# Reading a nanobody interface, one change at a time

The starting design is a nanobody (VHH) modeled against a nuclear transport factor 2 family protein from Mumia, with its CDR3 loop lying across the target's helices and strands.

Target sequence: MVAKLVTWSVTLSAIAALSFVGGAGQGPADEPGESLERMLVAMANREYEDACRLTAQDGVPVDGDALTECVRTMRVYAEGLRPGAIQVLRQASVPDVPAKGTHVEIPGERIAGITQPFDEGFFELVRIDDRWYVVVTTS

Starting binder sequence: QLQLVESGGGLVQAGGSMRLSCAASRNIGFFIVGWHRQAPGKQRELVAKIELDLIDYADSVKGRFTISRDNTKNTVYLQMNSLKVEDTAVYYCAARLYLSTRLYWGQGTQVTVSS

Folding the sequences together gives this model.
Amino acid sequence: MVAKLVTWSVTLSAIAALSFVGGAGQGPADEPGESLERMLVAMANREYEDACRLTAQDGVPVDGDALTECVRTMRVYAEGLRPGAIQVLRQASVPDVPAKGTHVEIPGERIAGITQPFDEGFFELVRIDDRWYVVVTTS
Amino acid sequence: QLQLVESGGGLVQAGGSMRLSCAASRNIGFFIVGWHRQAPGKQRELVAKIELDLIDYADSVKGRFTISRDNTKNTVYLQMNSLKVEDTAVYYCAARLYLSTRLYWGQGTQVTVSS
Repeated sequence: MVAKLVTWSVTLSAIAALSFVGGAGQGPADEPGESLERMLVAMANREYEDACRLTAQDGVPVDGDALTECVRTMRVYAEGLRPGAIQVLRQASVPDVPAKGTHVEIPGERIAGITQPFDEGFFELVRIDDRWYVVVTTS
Repeated sequence: QLQLVESGGGLVQAGGSMRLSCAASRNIGFFIVGWHRQAPGKQRELVAKIELDLIDYADSVKGRFTISRDNTKNTVYLQMNSLKVEDTAVYYCAARLYLSTRLYWGQGTQVTVSS
């Protein structure tokens, strides 16, 4: 009895769940350089939700209210640049770096295709559940 | 590397005013900039922060201190009014790039408020 009803319910739920899943190639990667590159490229493409989902705050992937605030802030920063300036980051290429433990720091000056001001950055990445996120801070 | 140089500190009587300046070696429009202070025997504390058009103050200075930014001069200011002896501290300018976690620090400037 329940198995037949569950079959119907599972079919509907599976379709809905798949409809809400974002693109896999835009999510956090299993290498830190790739996650940073994806975040920079998403920001350059004005895909702020995708970029913000690649960030973590206080060891927690950004979601909910923190995601809403991340998107708002990132939009203001990215769109506050001269037209074309942020789009240079579409060509950003972050080198592979050895990942020791759960934290890595990537200097912005090591990123191919980087431009001011991002060449002054030191991008910290943290591993959470075998995926890498760009660390952001509230202060 | 970004360099920050504080100026404007010194001796002032309680109830007086003073303006601190933090000159940056380059454009700081993408930086979050803050003033911190460290009083004798105390931990360093954030006093004021400016991030884009968002400004935040420590409760102890609200209504007396004003942070502002002039991006054409690469400078952040701290206007301090109605100074109290408790405001005596070394004041530090600190900045970090948006999405970056490393702070750049100035060397600090002493503010001494006498009664």

Residues are numbered sequentially along each chain, without an antibody numbering scheme. Binder residues R96 through R102 meet a surface that includes target M39, Y77, F118, F122 and T137. From CDR1 and CDR2, binder F30, E51 and L52 gather around target Y77, while binder R26 forms a salt bridge with target E120.

All structures here are computed, and the effects on binding are estimates that no experiment has checked. Each variant is made from the running best and compared with it.

## 1. R102->Y

What happens when tyrosine replaces this CDR3 arginine?

Prediction: R102->Y is predicted to be harmful. Both side chains rest against target F122, but only arginine forms a salt bridge with target E105. Losing that charge pairing is a plausible cause, although binder L2 and T101 also lose contacts. R102 stays.

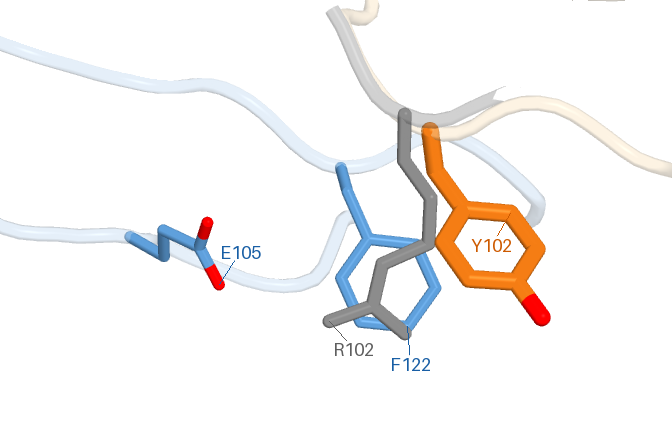
R102->Y is shown with the old side chain in gray, the new one in orange, and target E105 and F122 in blue. Only one of the repeated predictions is pictured each time, with dashes for its possible hydrogen bonds; the description keeps to bonds found in a majority of the models.

## 2. S100->W

How does tryptophan fare in place of the small CDR3 serine?

Prediction: S100->W brings a large predicted loss. Tryptophan keeps serine's contacts with target G121 and F122, including the hydrogen bond to the F122 backbone, and also reaches E120. Meanwhile, binder L2 loses its hydrogen bond to target E120, and binder F30 leaves target F118. The rigid ring may be hard to accommodate, but the contacts alone do not explain so large a loss.

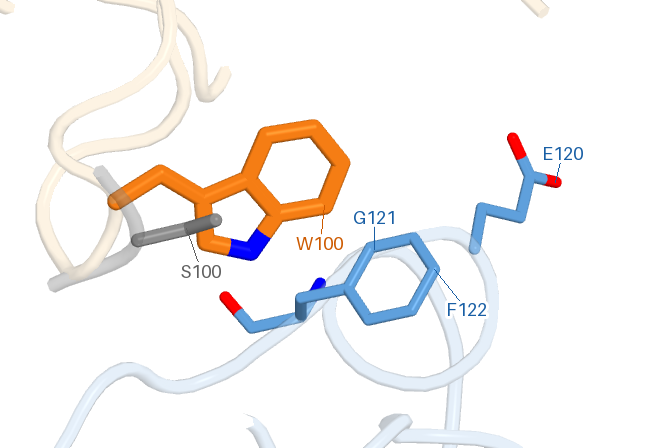
S100->W appears beside target E120, G121 and F122.

## 3. I32->V and S100->Q

What follows from pairing valine in CDR1 with glutamine in CDR3?

Prediction: Together, I32->V and S100->Q are predicted to be helpful. Binder residue 32 remains at the margin, grazing target Y77 and now S139. Glutamine keeps serine's contacts, adds a hydrogen bond to the target E120 backbone and reaches target F123. A longer, flexible polar side chain seems suited to this accessible backbone, but neither change is tested alone, so neither can take the credit. Both enter the running best.

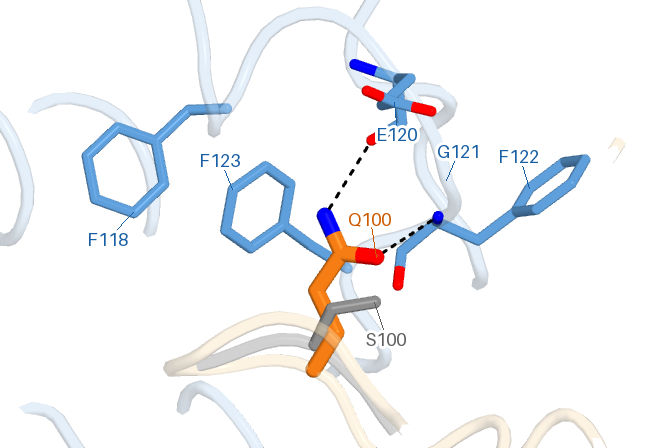
S100->Q is drawn with target F118, E120, G121, F122 and F123.

## 4. L52->I

Does the branching of this CDR2 side chain matter?

Prediction: L52->I is predicted to be harmless, with no clear gain either. Leucine lies against target V76 and Y77, whereas isoleucine keeps only Y77. Hydrophobic contact with that ring may be enough here. The running best retains L52.

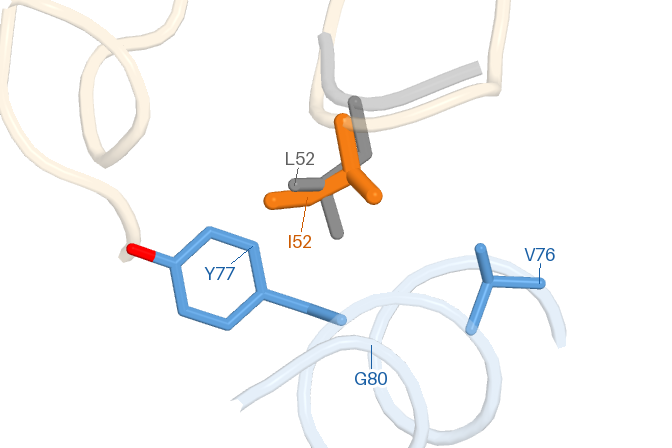
L52->I is shown near target V76, Y77 and G80.

## 5. R96->P

What does proline do at this CDR3 position?

Prediction: R96->P is predicted to be very harmful. Arginine lies along target T137 and donates hydrogen bonds to the backbone of T137 and S139. The proline variant cannot be placed reliably, so its contacts are unknown. Proline cannot supply those bonds and may also distort the loop. R96 stays.

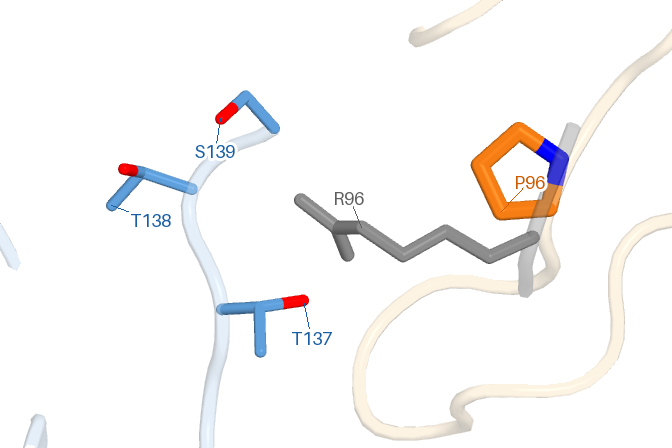
R96->P is shown with target T137, T138 and S139.

## 6. L97->V

How does shortening this CDR3 leucine affect the design?

Prediction: L97->V gives a predicted gain. In the running best, leucine contacts target E120; valine keeps that contact and also settles against target P117 and F118. Elsewhere, binder L52 reaches target G80 and binder L99 reaches target M74. The compact side chain probably lets the loop sit more snugly on this hydrophobic patch. V97 is carried forward.

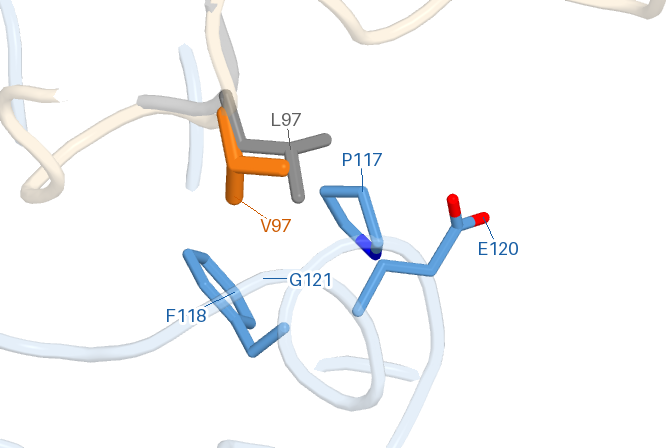
L97->V appears among target P117, F118, E120 and G121.

## 7. V97->F

What if the same position carries an aromatic ring?

Prediction: A large predicted loss follows V97->F. Phenylalanine still meets target P117 and F118, and trades E120 for F123. Contacts shift in the other loops too: binder F30 loses target P117 while gaining Y77 and G80, and binder E51 loses target Y77. With valine favored over both leucine and phenylalanine, limited space is a reasonable inference. V97 remains.

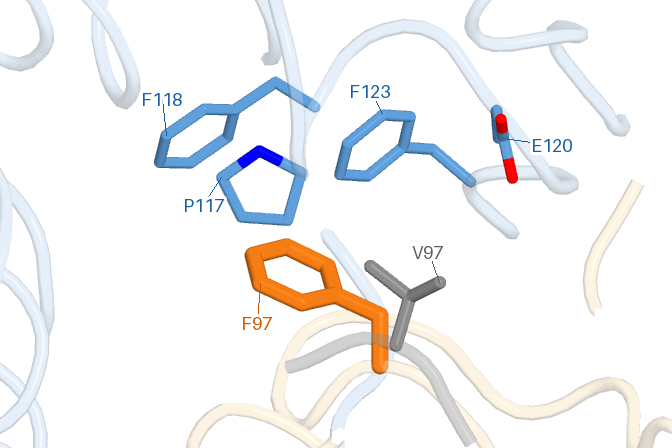
V97->F is drawn with target P117, F118, E120 and F123.

## 8. T101->N

How does asparagine compare with threonine in CDR3?

Prediction: T101->N is predicted to be harmful. Threonine hydrogen-bonds to target E124 and nestles against V135, V136 and T137. Asparagine bonds to the backbone of target V135 and T137, but gives up the E124 bond and the packing against the valines. Threonine's mix of hydroxyl and methyl groups appears to suit this partly polar, partly hydrophobic site, and it is kept.

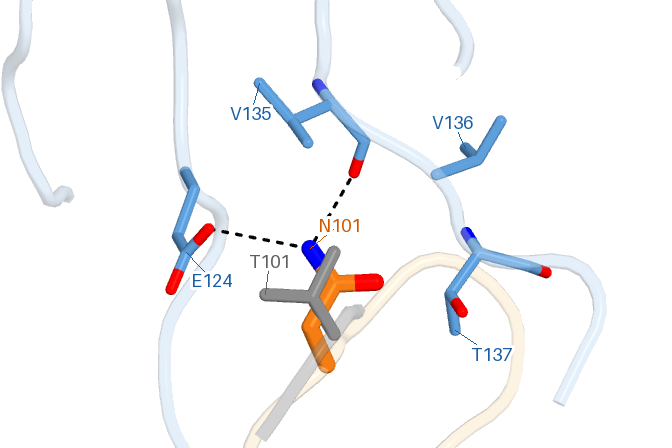
T101->N is shown beside target E124, V135, V136 and T137.

## 9. K49->T and L52->M

What is the effect of making these CDR2 changes together?

Prediction: K49->T with L52->M yields a predicted loss. Lysine's hydrogen bond to the target T138 backbone disappears, and the shorter threonine finds no consistent partner. Methionine keeps leucine's contacts with target Y77 and G80 but misses V76. The lost bond could matter, though the effects of the two changes cannot be separated. Neither is kept.

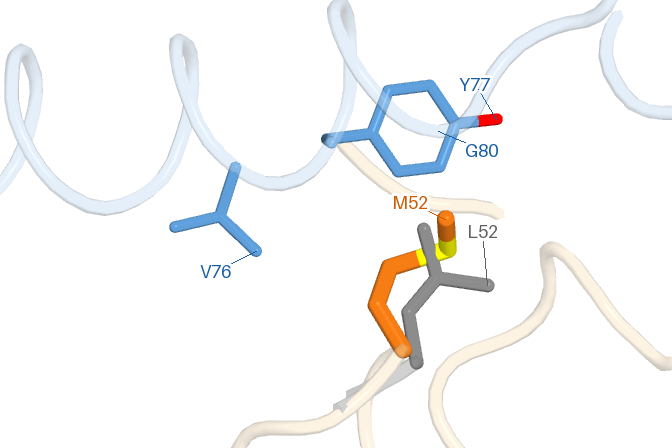
L52->M appears with target V76, Y77 and G80.

## 10. L54->N

What happens when this CDR2 leucine becomes polar?

Prediction: L54->N is predicted to be harmful. Leucine leans on R72, T73 and V76 of a target helix, while asparagine only brushes target E69 and R72. The two side chains are similar in size, which points to lost hydrophobic contact as the likely cost. L54 stays.

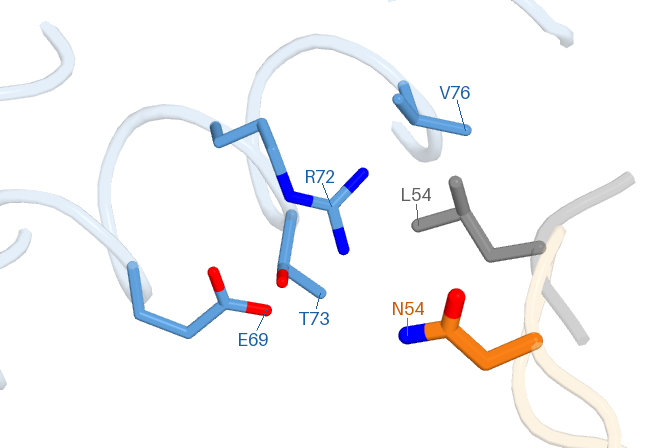
L54->N is drawn near target E69, R72, T73 and V76.

## 11. Y98->I

How does isoleucine fare in place of this CDR3 tyrosine?

Prediction: The result of Y98->I is a predicted loss. Tyrosine spans target T73, M74, Y77 and F118 and hydrogen-bonds to the M74 backbone. Isoleucine holds only Y77 and F118. New contacts from binder F30, E51 and L99 apparently do not make up for the missing reach and hydroxyl. Y98 is retained.

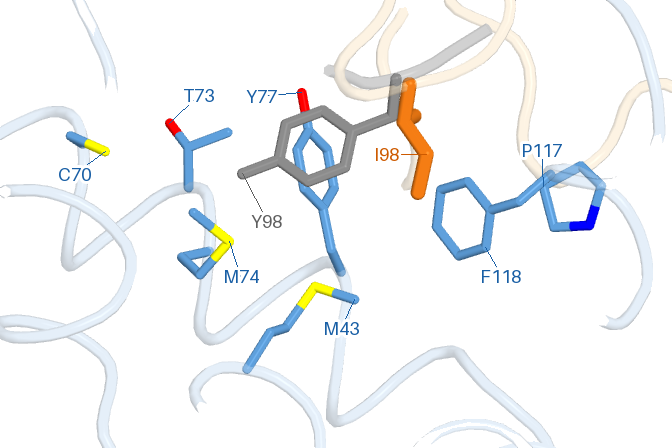
Y98->I is shown among target residues including T73, M74, Y77 and F118.

## 12. R96->N

What does a neutral amide do at binder position 96?

Prediction: R96->N is predicted to be harmful. Arginine's bonds to the backbone of target T137 and S139 vanish, and asparagine makes no lasting target contact. It can donate hydrogen bonds, but is probably too short to deliver them here. The running best is unchanged.

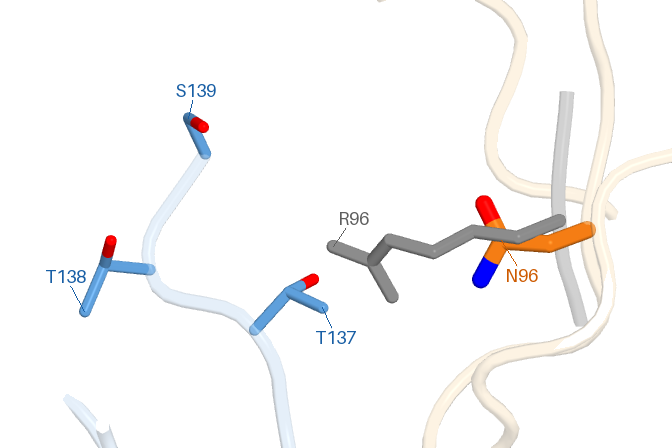
R96->N appears beside target T137, T138 and S139.

## 13. V32->A

What comes of trimming this CDR1 valine to alanine?

Prediction: V32->A produces a large predicted loss. Valine only grazes target Y77 and S139, and alanine still grazes Y77, so direct contacts explain little. However, binder L52 loses target G80, binder L54 loses target V76, and binder R96 loses its bond to the target T137 backbone. Valine may support the neighboring binder loops, and it stays.

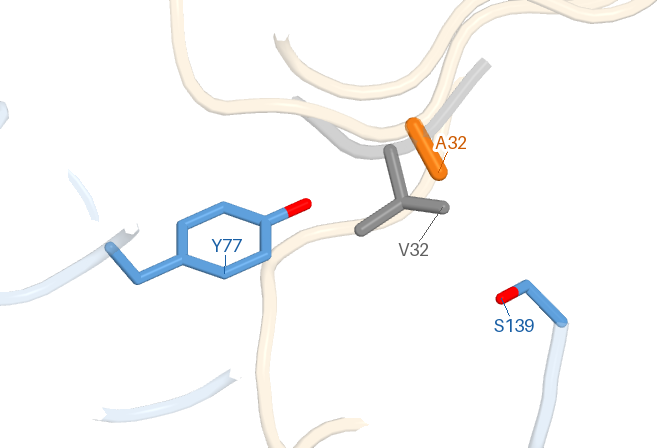
V32->A is drawn with target Y77 and S139.

## 14. R96->S

How does serine compare with arginine at binder position 96?

Prediction: R96->S leads to a predicted loss. Serine has no stable hold on the target, leaving arginine's bonds to T137 and S139 unreplaced. Binder K49 also exchanges its bond to the target T138 backbone for contact with S139. As with asparagine, insufficient reach is a likely reason. R96 remains.

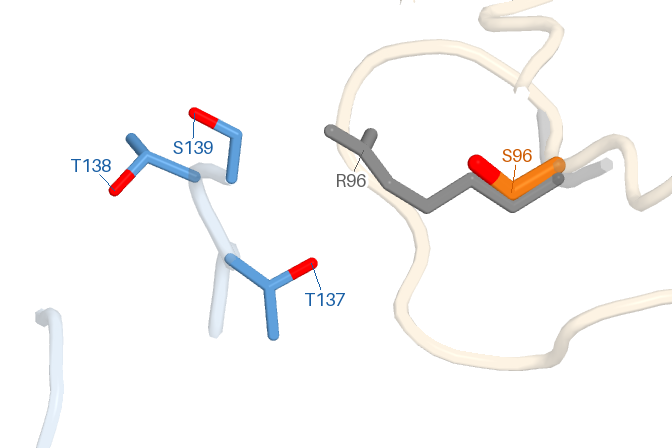
R96->S is shown near target T137, T138 and S139.

## 15. E51->L

What happens when leucine replaces this CDR2 glutamate?

Prediction: E51->L is predicted to be helpful. Both residues sit against target Y77, and binder L52, V97 and Y98 actually lose contacts, so a broader interface is not the explanation. Leucine may simply be a better neighbor for the aromatic ring, avoiding the cost of partly burying a charge. L51 joins the running best.

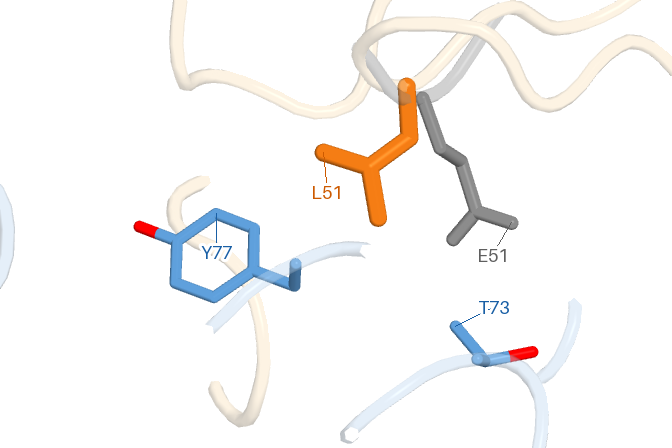
E51->L appears with target T73 and Y77.

## The resulting design

The best design overall carries I32->V, E51->L, L97->V and S100->Q. It shows a large predicted gain over the start, and its interface is modeled with confidence.

Final binder sequence: QLQLVESGGGLVQAGGSMRLSCAASRNIGFFVVGWHRQAPGKQRELVAKILLDLIDYADSVKGRFTISRDNTKNTVYLQMNSLKVEDTAVYYCAARVYLQTRLYWGQGTQVTVSS

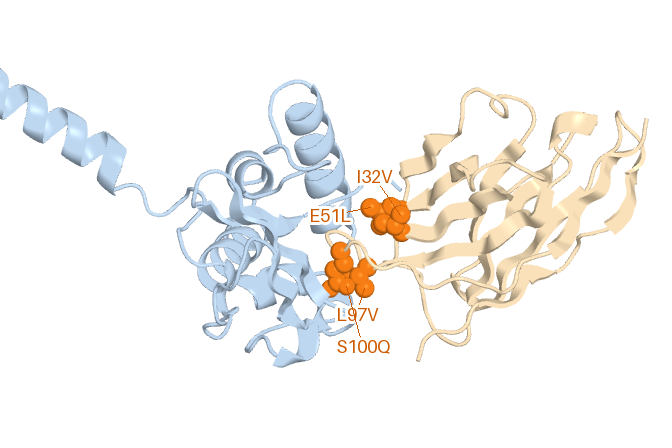
The whole final complex shows the target in pale blue and the binder in pale orange, with side chains that differ from the start as orange spheres.

## What this target wants from a binder

The predictions favor an interface carried by CDR3, combining hydrophobic contact with hydrogen bonds to the target backbone. Binder R96 supplies a long donor, V97 a compact hydrophobic group, Y98 a ring with a hydroxyl, and T101 a small side chain of mixed character. Binder L99, never varied, covers the target's nearby methionines. Arginine is preferred to tyrosine at binder position 102, although its salt bridge is absent from the final model. Flexible, polar Q100 is favored in combination with V32.

Along the target helix bearing Y77, the predictions favor hydrophobic side chains at binder positions 51, 52 and 54. Leucine serves at each, and isoleucine is tolerated at 52.

They disfavor bulky rings at binder positions 97 and 100, proline or short polar residues at 96, asparagine at 54 or 101, and isoleucine at 98. They also argue against alanine at 32, even though that position hardly meets the target.